The target was a STAS/SEC14 domain-containing protein from Flavobacteriaceae: MSMFYNYDLGGAKIFIFDEFLVNQIEEGETVTPKDNEILRKIIDRHFSNKPVIYISNRHFSYSVDPLTYLTTSKIHNLLAIAIVTDKPVARDNAQFESNFYSKPFKIFDTLSQAMEWVHKVILEEYEG

The starting binder was an antibody Fv: VH: EVTLKESGPALVKPTQTLTLTCTFSGFSLSRGDVWVGWIRQPPGKALEWLANINGNDHKHYNPSLKNRLTISKDTSKNQVVLTMTNMDPVDTATYYCARREKNAFAVWGQGTMVTVSS VL: DIQMTQSPSSLSASVGDRVTITCLASDDIISFLAWYQQKPGKAPKLLIYAASKLQSGVPSRFSGSGSGTDYTLTISSLQPEDFATYYCQQGFGPPYTFGGGTKVEIK

The two are predicted to dock like this:
């Protein structure tokens, strides 16, 4: 898989691939519903109505306002969220956050594992 | 230190194909988040983006010129090559290559003036 | 395609003046906007990226602001070396279009 676009938001970096995007948020940031409007615009630009999976690469410590996931669920073609972290605290935080997201939400140790899951979710969407 | 330098002909006849080479140093074009792009500027006029290419060989072209432009890279030589077909006197401009990162062109070459004339 | 409308096309100001230059995008570019300075005979130099982030080595008298479609470059106290043409550029999606430029002349 190859990256065909990228964004640097100052507090986050977003990497665009064919079937997924990777968001890497900087240390100490808080993700809010306002950040979802930015995400929605990026998804609209690169995916339109095509299926896409959001991968959060949690290399740094940051927090998410739980209400953010309610608005993320409204992004029609965003099928699922994958969290990538090898840190126990970040894994615990992601597990709590999963209670606020109504679509598939899964936590992985590595980006490679998340990418395999992305492929599965996309195949299931196209095949039914 | 990151540097880029354009090379190619200073004079091209109408209908000919222009080939420009950007030779850079201080970085490798091997990552998907690093791009090298081409921008031109006709004398006394505004800047116009032409094309860019990343380390994964993904490419974007200005759609007003897309049938005339080809961008490629040679990673082993630290070079990016732009080819522009069917040159016309309106294509007379200074041509720049630049490294794009953080969604902006952060480092520019000095530019090379290309005149298209009989 | 996203068009960038830059104003004014030229201005004259005195050393020490506060100068503002505006850039309007034809569609929402969600702060993916860059500002460049170009002096005669030279390549452009990046001043501002991501609408408001100052590029390394750029004096703090330069600042950028705006969101959505409306963006502004401000020079808080104009210096003689700031005589140049300024360009905005959207970086949200190709084609990466530039504004028409603003020529700043020192009185």
């Amino acid at each position: 898989m190859s990256m065909f676009y990228n964004y640097d938001l100052g507090g986050a970096k977003i990497f665009i691939f064919d079937e997924f995007l990777v968001n890497q948020i900087e240390e100490g940031e808080t993700v809010t519903p306002k950040d979802n409007e930015i995400l929605r615009k990026i998804i609209d630009r690169h995916f339109s109505n095509k299926p896409v999976i959001y991968i959060s690469n949690r290399h740094f410590s940051y927090s998410v306002d739980p209400l953010t996931y309610l608005t993320t669920s409204k992004i029609h073609n965003l099928l699922a969220i994958a969290i990538v972290t090898d840190k126990p605290v970040a894994r615990d935080n992601a597990q709590f956050e999963s209670n606020f997201y109504s679509k598939p939400f899964k936590i992985f140790d590595t980006l490679s594992q998340a990418m395999e899951w992305v492929h599965k979710v996309i195949l299931e969407e196209y095949e039914g | 230190e990151v540097t880029l330098k354009e090379s190619g002909p200073a004079l091209v006849k109408p209908t000919q194909t222009l080939t420009l080479t950007c030779t850079f140093s201080g970085f490798s074009l091997s990552r998907g988040d690093v791009w090298v792009g081409w921008i031109r500027q006709p004398p006394g006029k505004a800047l116009e983006w032409l094309a860019n290419i990343n380390g994964n060989d993904h490419k974007h072209y200005n759609p007003s010129l897309k049938n005339r432009l080809t961008i490629s890279k040679d990673t082993s030589k630290n070079q990016v090559v732009l080819t522009m077909t069917n040159m016309d006197p309106v294509d007379t401009a200074t041509y720049y290559c630049a490294r794009r990162e953080k969604n902006a062109f952060a480092v520019w070459g000095q530019g090379t003036m290309v005149t298209v004339s009989s | 395609d996203i068009q960038m409308t830059q104003s004014p096309s030229s201005l004259s100001a005195s050393v020490g003046d506060r100068v503002t230059i505006t850039c309007l995008a034809s569609d929402d570019i969600i702060s993916f906007l860059a500002w460049y300075q170009q002096k005669p005979g030279k390549a452009p130099k990046l001043l501002i990226y991501a609408a408001s982030k100052l590029q390394s080595g750029v004096p703090s008298r330069f600042s950028g602001s705006g969101s959505g479609t409306d963006y502004t470059l401000t020079i808080s106290s104009l210096q003689p070396e700031d005589f140049a043409t300024y360009y905005c550029q959207q970086g949200f999606g190709p084609p990466y279009t530039f504004g028409g430029g603003t020529k700043v002349e020192i009185k």

The site comprised the target's N-terminal segment, including a strand from Phe4 to Asp8, and a helical face bearing Lys41, Ile42 and Arg45. The heavy chain lay along the N-terminal segment, while the light chain spanned strand and helix. Binder residues carry the prefix H: (heavy) or L: (light) and are numbered sequentially along each chain; unprefixed residues belong to the target. All structures and effects on binding are a model's plausible estimates, and none was measured.

## Trial 1

Together, H:D33Y, H:N54I and L:K53L were predicted to be strongly deleterious. H:Asp33 had rested against Asn6, H:Asn54 had hydrogen-bonded to the Met3 backbone, and L:Lys53 had grazed Gly10. Isoleucine's side chain cannot form that bond, which may have mattered, but the variant could not be placed reliably. The starting binder remained the working design.

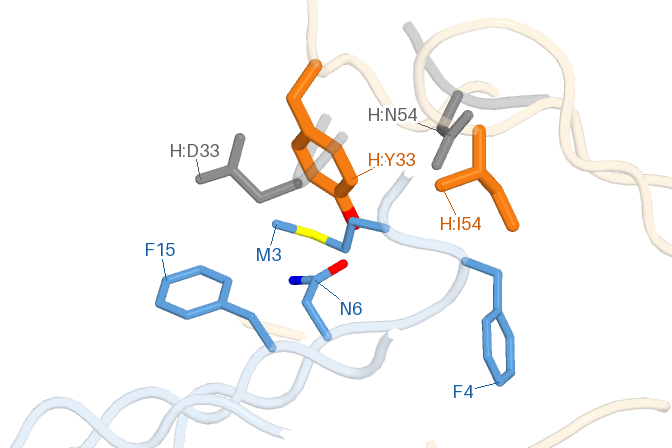
H:D33Y and H:N54I overlaid on the earlier pose near Met3, Phe4, Asn6 and Phe15, with old side chains gray, new ones orange and target residues blue. Each close-up shows one of several predicted models, with close polar atoms joined by dashes; only those that persist from model to model count as bonds in the text.

## Trial 2

A variant with H:K102S and L:F92W was predicted to bind more weakly and was dropped. H:Lys102 had lain against Asp8, while L:Phe92 had fitted among Tyr7, Lys41, Ile42 and Arg45. No dependable complex emerged, so crowding by the larger tryptophan was only a possibility.

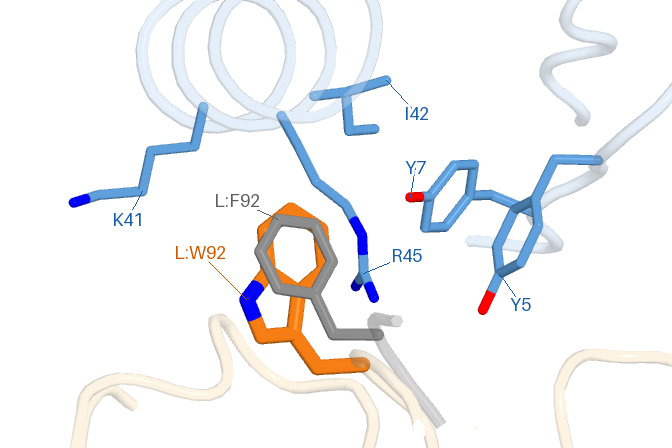
L:F92W among Tyr5, Tyr7, Lys41, Ile42 and Arg45.

## Trial 3

H:G32A with H:N56D was predicted to be highly beneficial, and both entered the working design. H:Gly32 had only brushed Met3 and Asn6, whereas alanine packed against Phe4; H:Asp56 lost the asparagine's contact with Ser2. Nearby, H:Asp33 traded Asn6 for a salt bridge to Lys13, and H:His60 gained a hydrogen bond to the Phe4 backbone. These gains perhaps outweighed bringing H:Arg31 near the similarly charged Lys13, though neither edit could be credited alone.

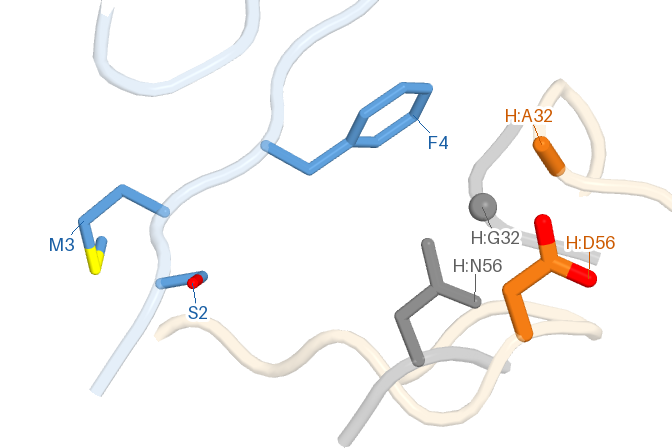
H:G32A and H:N56D near Ser2, Met3 and Phe4.

## Trial 4

The pair H:H60F and L:F32L was predicted to be damaging and was not kept. H:Phe60 still met Tyr5 but lacked histidine's hydrogen bond to the Phe4 backbone, and the H:Asp33 salt bridge disappeared. L:Leu32 preserved the contacts with Tyr7 and Leu9, making the polar losses the likelier explanation.

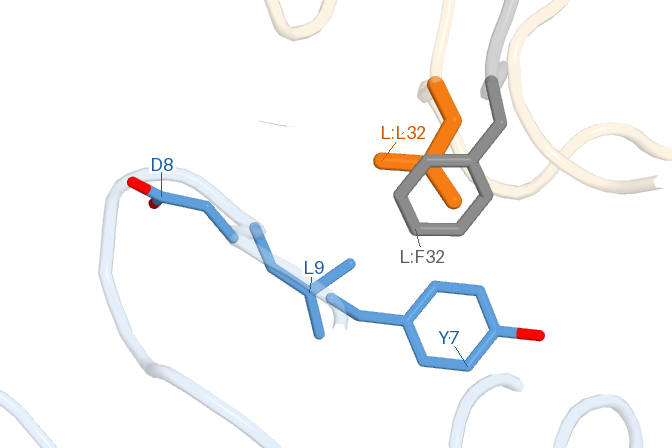
L:F32L beside Tyr7, Asp8 and Leu9.

## Trial 5

With H:N103H and L:P94Y, the binder was predicted to bind far more weakly, and both were rejected. H:Asn103 had hydrogen-bonded to the backbone of Asn6 and Asp8, and L:Pro94 had rested on Tyr5. Aromatic rings may have spoiled this close fit to the strand, but no trustworthy structure was obtained.

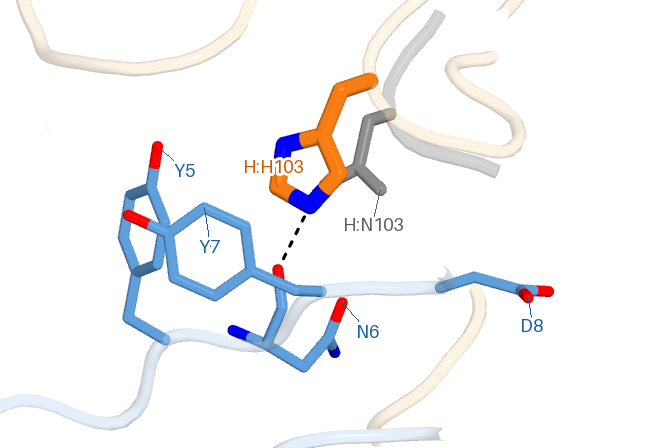
H:N103H alongside Tyr5, Asn6, Tyr7 and Asp8.

## Trial 6

Combining H:K102R and L:P95H was predicted to be deleterious, so the working design stood. Arginine lay more fully against Asp8 than lysine had, histidine grazed Arg45 where proline had made no lasting contact, and H:Arg100 gained hydrogen bonds to Asn6. These added contacts did not explain the result.

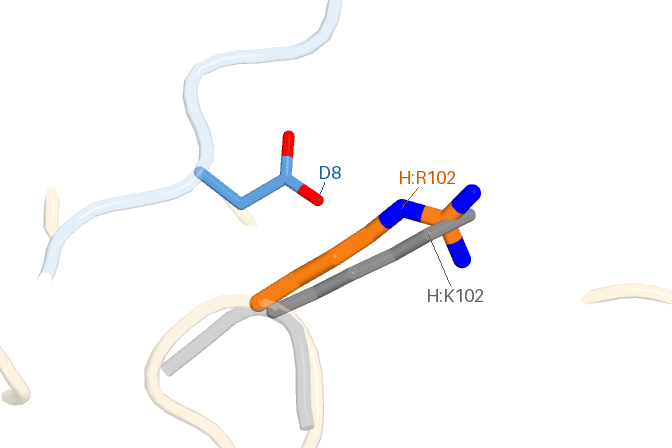
H:K102R next to Asp8.

## Trial 7

H:R31M and L:P94R were predicted to be severely damaging together and were discarded. Methionine removed a positive charge near Lys13, but arginine replaced the proline on Tyr5 and introduced one near Arg45. Bulk or repulsion there was a plausible cause, although the variant's placement was uncertain.

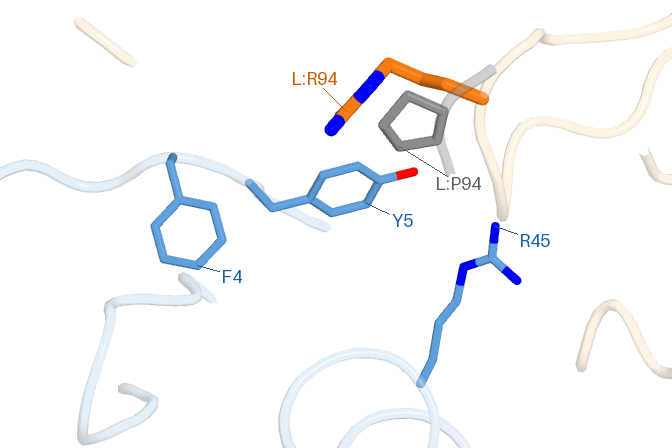
L:P94R with Phe4, Tyr5 and Arg45.

## Trial 8

The edits H:N103S, L:D28T and L:F92Y were jointly predicted to be strongly deleterious and were set aside. Serine shortened the side chain that had bonded to the strand, threonine removed the charge paired with Lys41, and tyrosine added a hydroxyl to the ring against Ile42. Any of these could have contributed, and no reliable complex distinguished them.

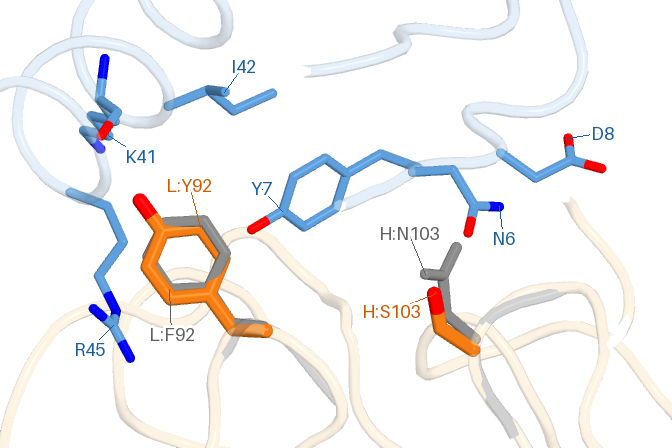
L:F92Y and H:N103S overlaid on the earlier pose, with Asn6, Tyr7, Asp8, Lys41, Ile42 and Arg45.

## Trial 9

Much weaker binding was predicted for H:R31D, L:I30D and L:P94W, and none was retained. Aspartate might have suited Lys13 better than H:Arg31 did, but L:Ile30 had provided nonpolar contact with Ile38 and Lys41. A charge there, or tryptophan's bulk at Tyr5, may have been costly; the binding geometry was unresolved.

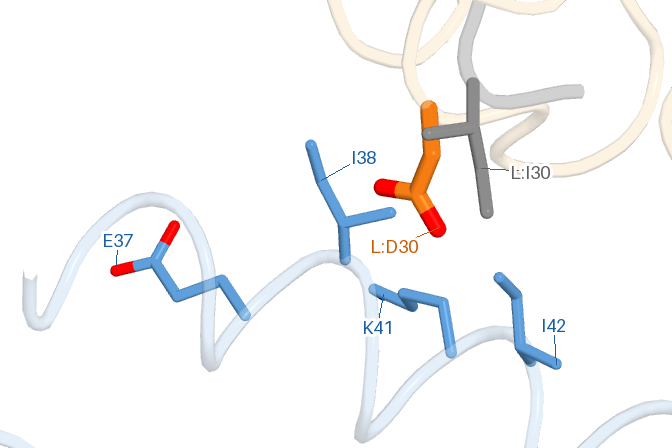
L:I30D near Glu37, Ile38, Lys41 and Ile42.

## Trial 10

Introducing H:A32H, H:H58L and H:H60W was predicted to be highly damaging, leaving the working design unchanged. All three replaced residues had engaged Phe4, H:Ala32 and H:His58 by packing and H:His60 by hydrogen bonding to its backbone. Reshaping them at once probably disrupted that fit, though the new contacts could not be established.

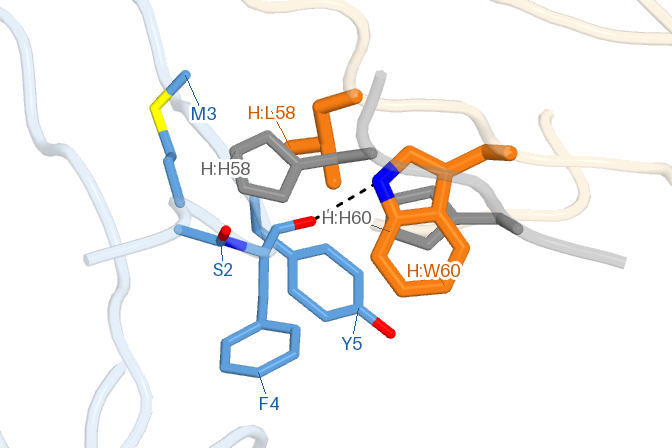
H:H60W and H:H58L beside Ser2, Met3, Phe4 and Tyr5.

## Trial 11

H:H60E plus L:Y96W gave a variant predicted to bind far more weakly, which was abandoned. H:His60 had bonded to the Phe4 backbone and leaned on Tyr5, which L:Tyr96 had only skimmed. Without a credible complex, either glutamate's charge or tryptophan's size remained a possible cause.

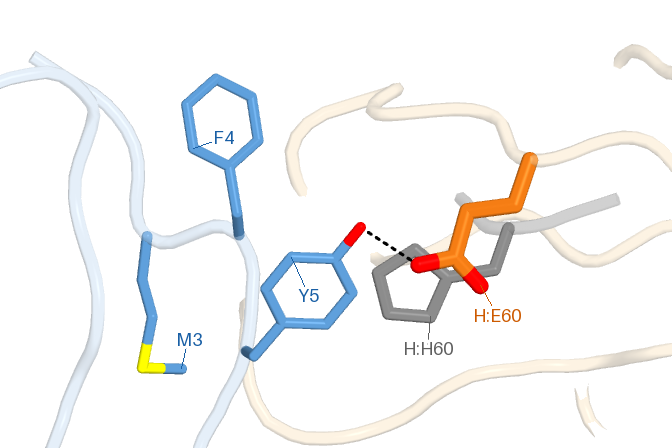
H:H60E near Met3, Phe4 and Tyr5.

## Trial 12

As a set, H:R31K, H:A32G and L:P94L were predicted to be strongly deleterious and were not adopted. Lysine avoided the arginine's approach to Lys13, and leucine kept proline's contact with Tyr5. However, glycine gave up Phe4, H:Asp33 lost its salt bridge and H:His60 left Tyr5. New contacts with Ser2 and Met3 accompanied these losses, and the cause was unclear.

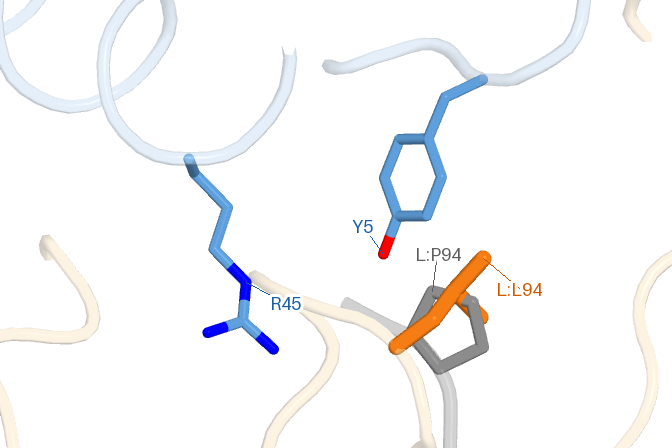
L:P94L with Tyr5 and Arg45.

## Trial 13

The exchanges L:F32W and L:Y96F were predicted to be severely damaging as a pair and were dropped. Tryptophan still met Tyr7 and Leu9, while L:Phe96 sat more fully on Tyr5, which gained hydrogen bonds to H:Arg100 and the L:Gly91 backbone. The contacts offered no explanation, although tryptophan may have been too bulky.

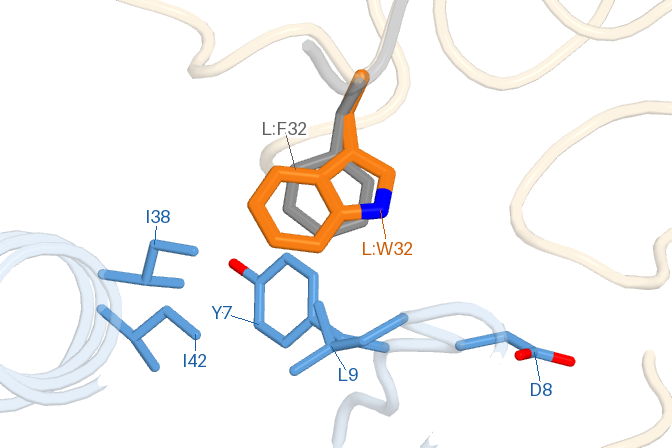
L:F32W among Tyr7, Asp8, Leu9, Ile38 and Ile42.

## Trial 14

Together, H:A32G, H:R100I and L:F32L were predicted to be advantageous and were carried forward. L:Leu32 kept Tyr7 and Leu9. As in trial 12, H:Gly32 gave up Phe4 and the Lys13 salt bridge vanished, while H:Asn54 bonded to the Met3 backbone and H:Asp56 met Ser2. Because the other edits had appeared in poorer variants, H:R100I may have helped, but it was never isolated, and neither residue there steadily touched the target.

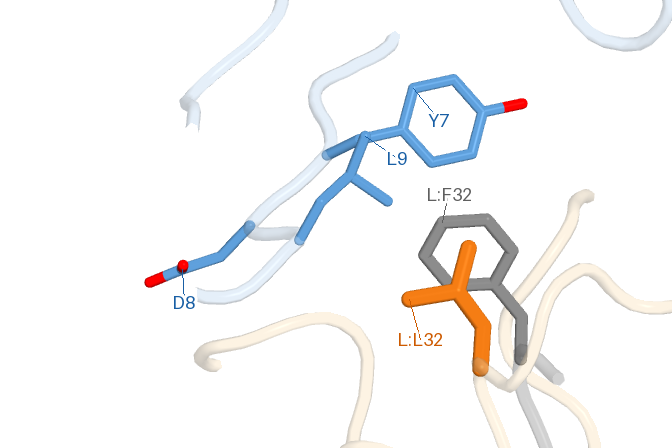
L:F32L near Tyr7, Asp8 and Leu9.

## Trial 15

With H:K102R and L:Y96Q, the binder was predicted to bind more tightly, and both joined the working design. Arginine lay against Asp8 as lysine had, while glutamine kept tyrosine's hydrogen bond to Tyr5 without its ring packing. A slimmer polar partner may have suited Tyr5, but the contacts showed no clear gain and the edits were not separated.

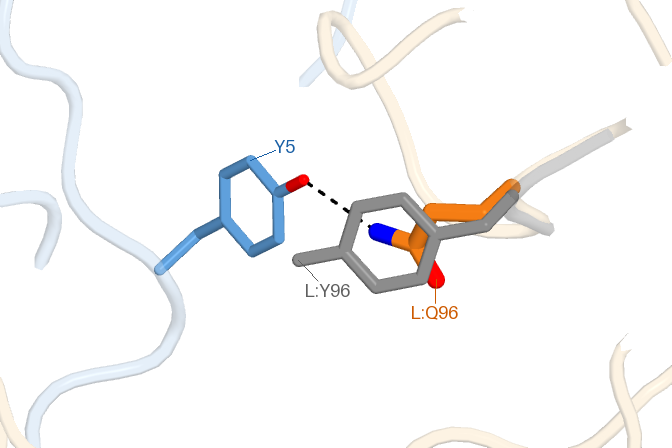
L:Y96Q beside Tyr5.

## Final design and site preferences

The best design came from trial 15 and was predicted to bind far more tightly than the start, differing by H:N56D, H:R100I, H:K102R, L:F32L and L:Y96Q: VH: EVTLKESGPALVKPTQTLTLTCTFSGFSLSRGDVWVGWIRQPPGKALEWLANINGDDHKHYNPSLKNRLTISKDTSKNQVVLTMTNMDPVDTATYYCARIERNAFAVWGQGTMVTVSS VL: DIQMTQSPSSLSASVGDRVTITCLASDDIISLLAWYQQKPGKAPKLLIYAASKLQSGVPSRFSGSGSGTDYTLTISSLQPEDFATYYCQQGFGPPQTFGGGTKVEIK

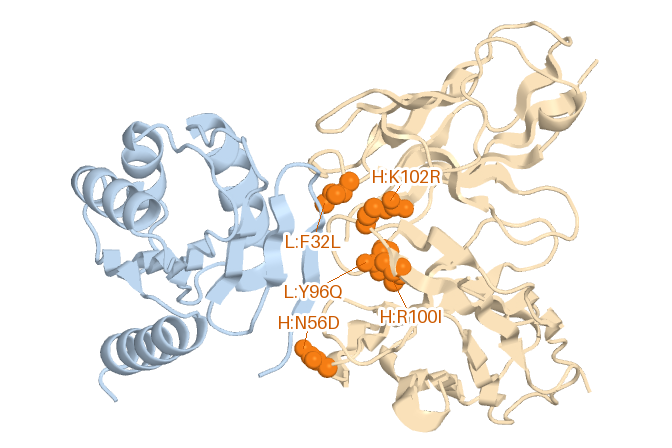
The final complex, with the target pale blue, the binder pale orange and side chains that differ from the start as orange spheres.

The predictions favored hydrogen-bonding side chains along the target's N-terminal backbone: H:Asn54 and H:Asp56 at Met3, H:His60 at Phe4, and H:Asn103 at Asn6 and Asp8. Around these, they favored the rings of H:Trp35 and H:His58 on Phe4, compact L:Pro94 and polar L:Gln96 at Tyr5, and long, basic H:Arg102 beside Asp8. Toward the helix, the preferred design placed hydrophobic L:Leu32, L:Phe92 and L:Ile30 across Leu9, Tyr7 and Ile42, with acidic L:Asp28 paired to Lys41.

The predictions disfavored every variant that replaced H:His60, H:Asn103, L:Phe92 or L:Pro94, and every one that introduced tryptophan. Since edits always came in groups, these remained inferences about individual positions, but they favored preserving the bonds to the target's backbone over adding bulk.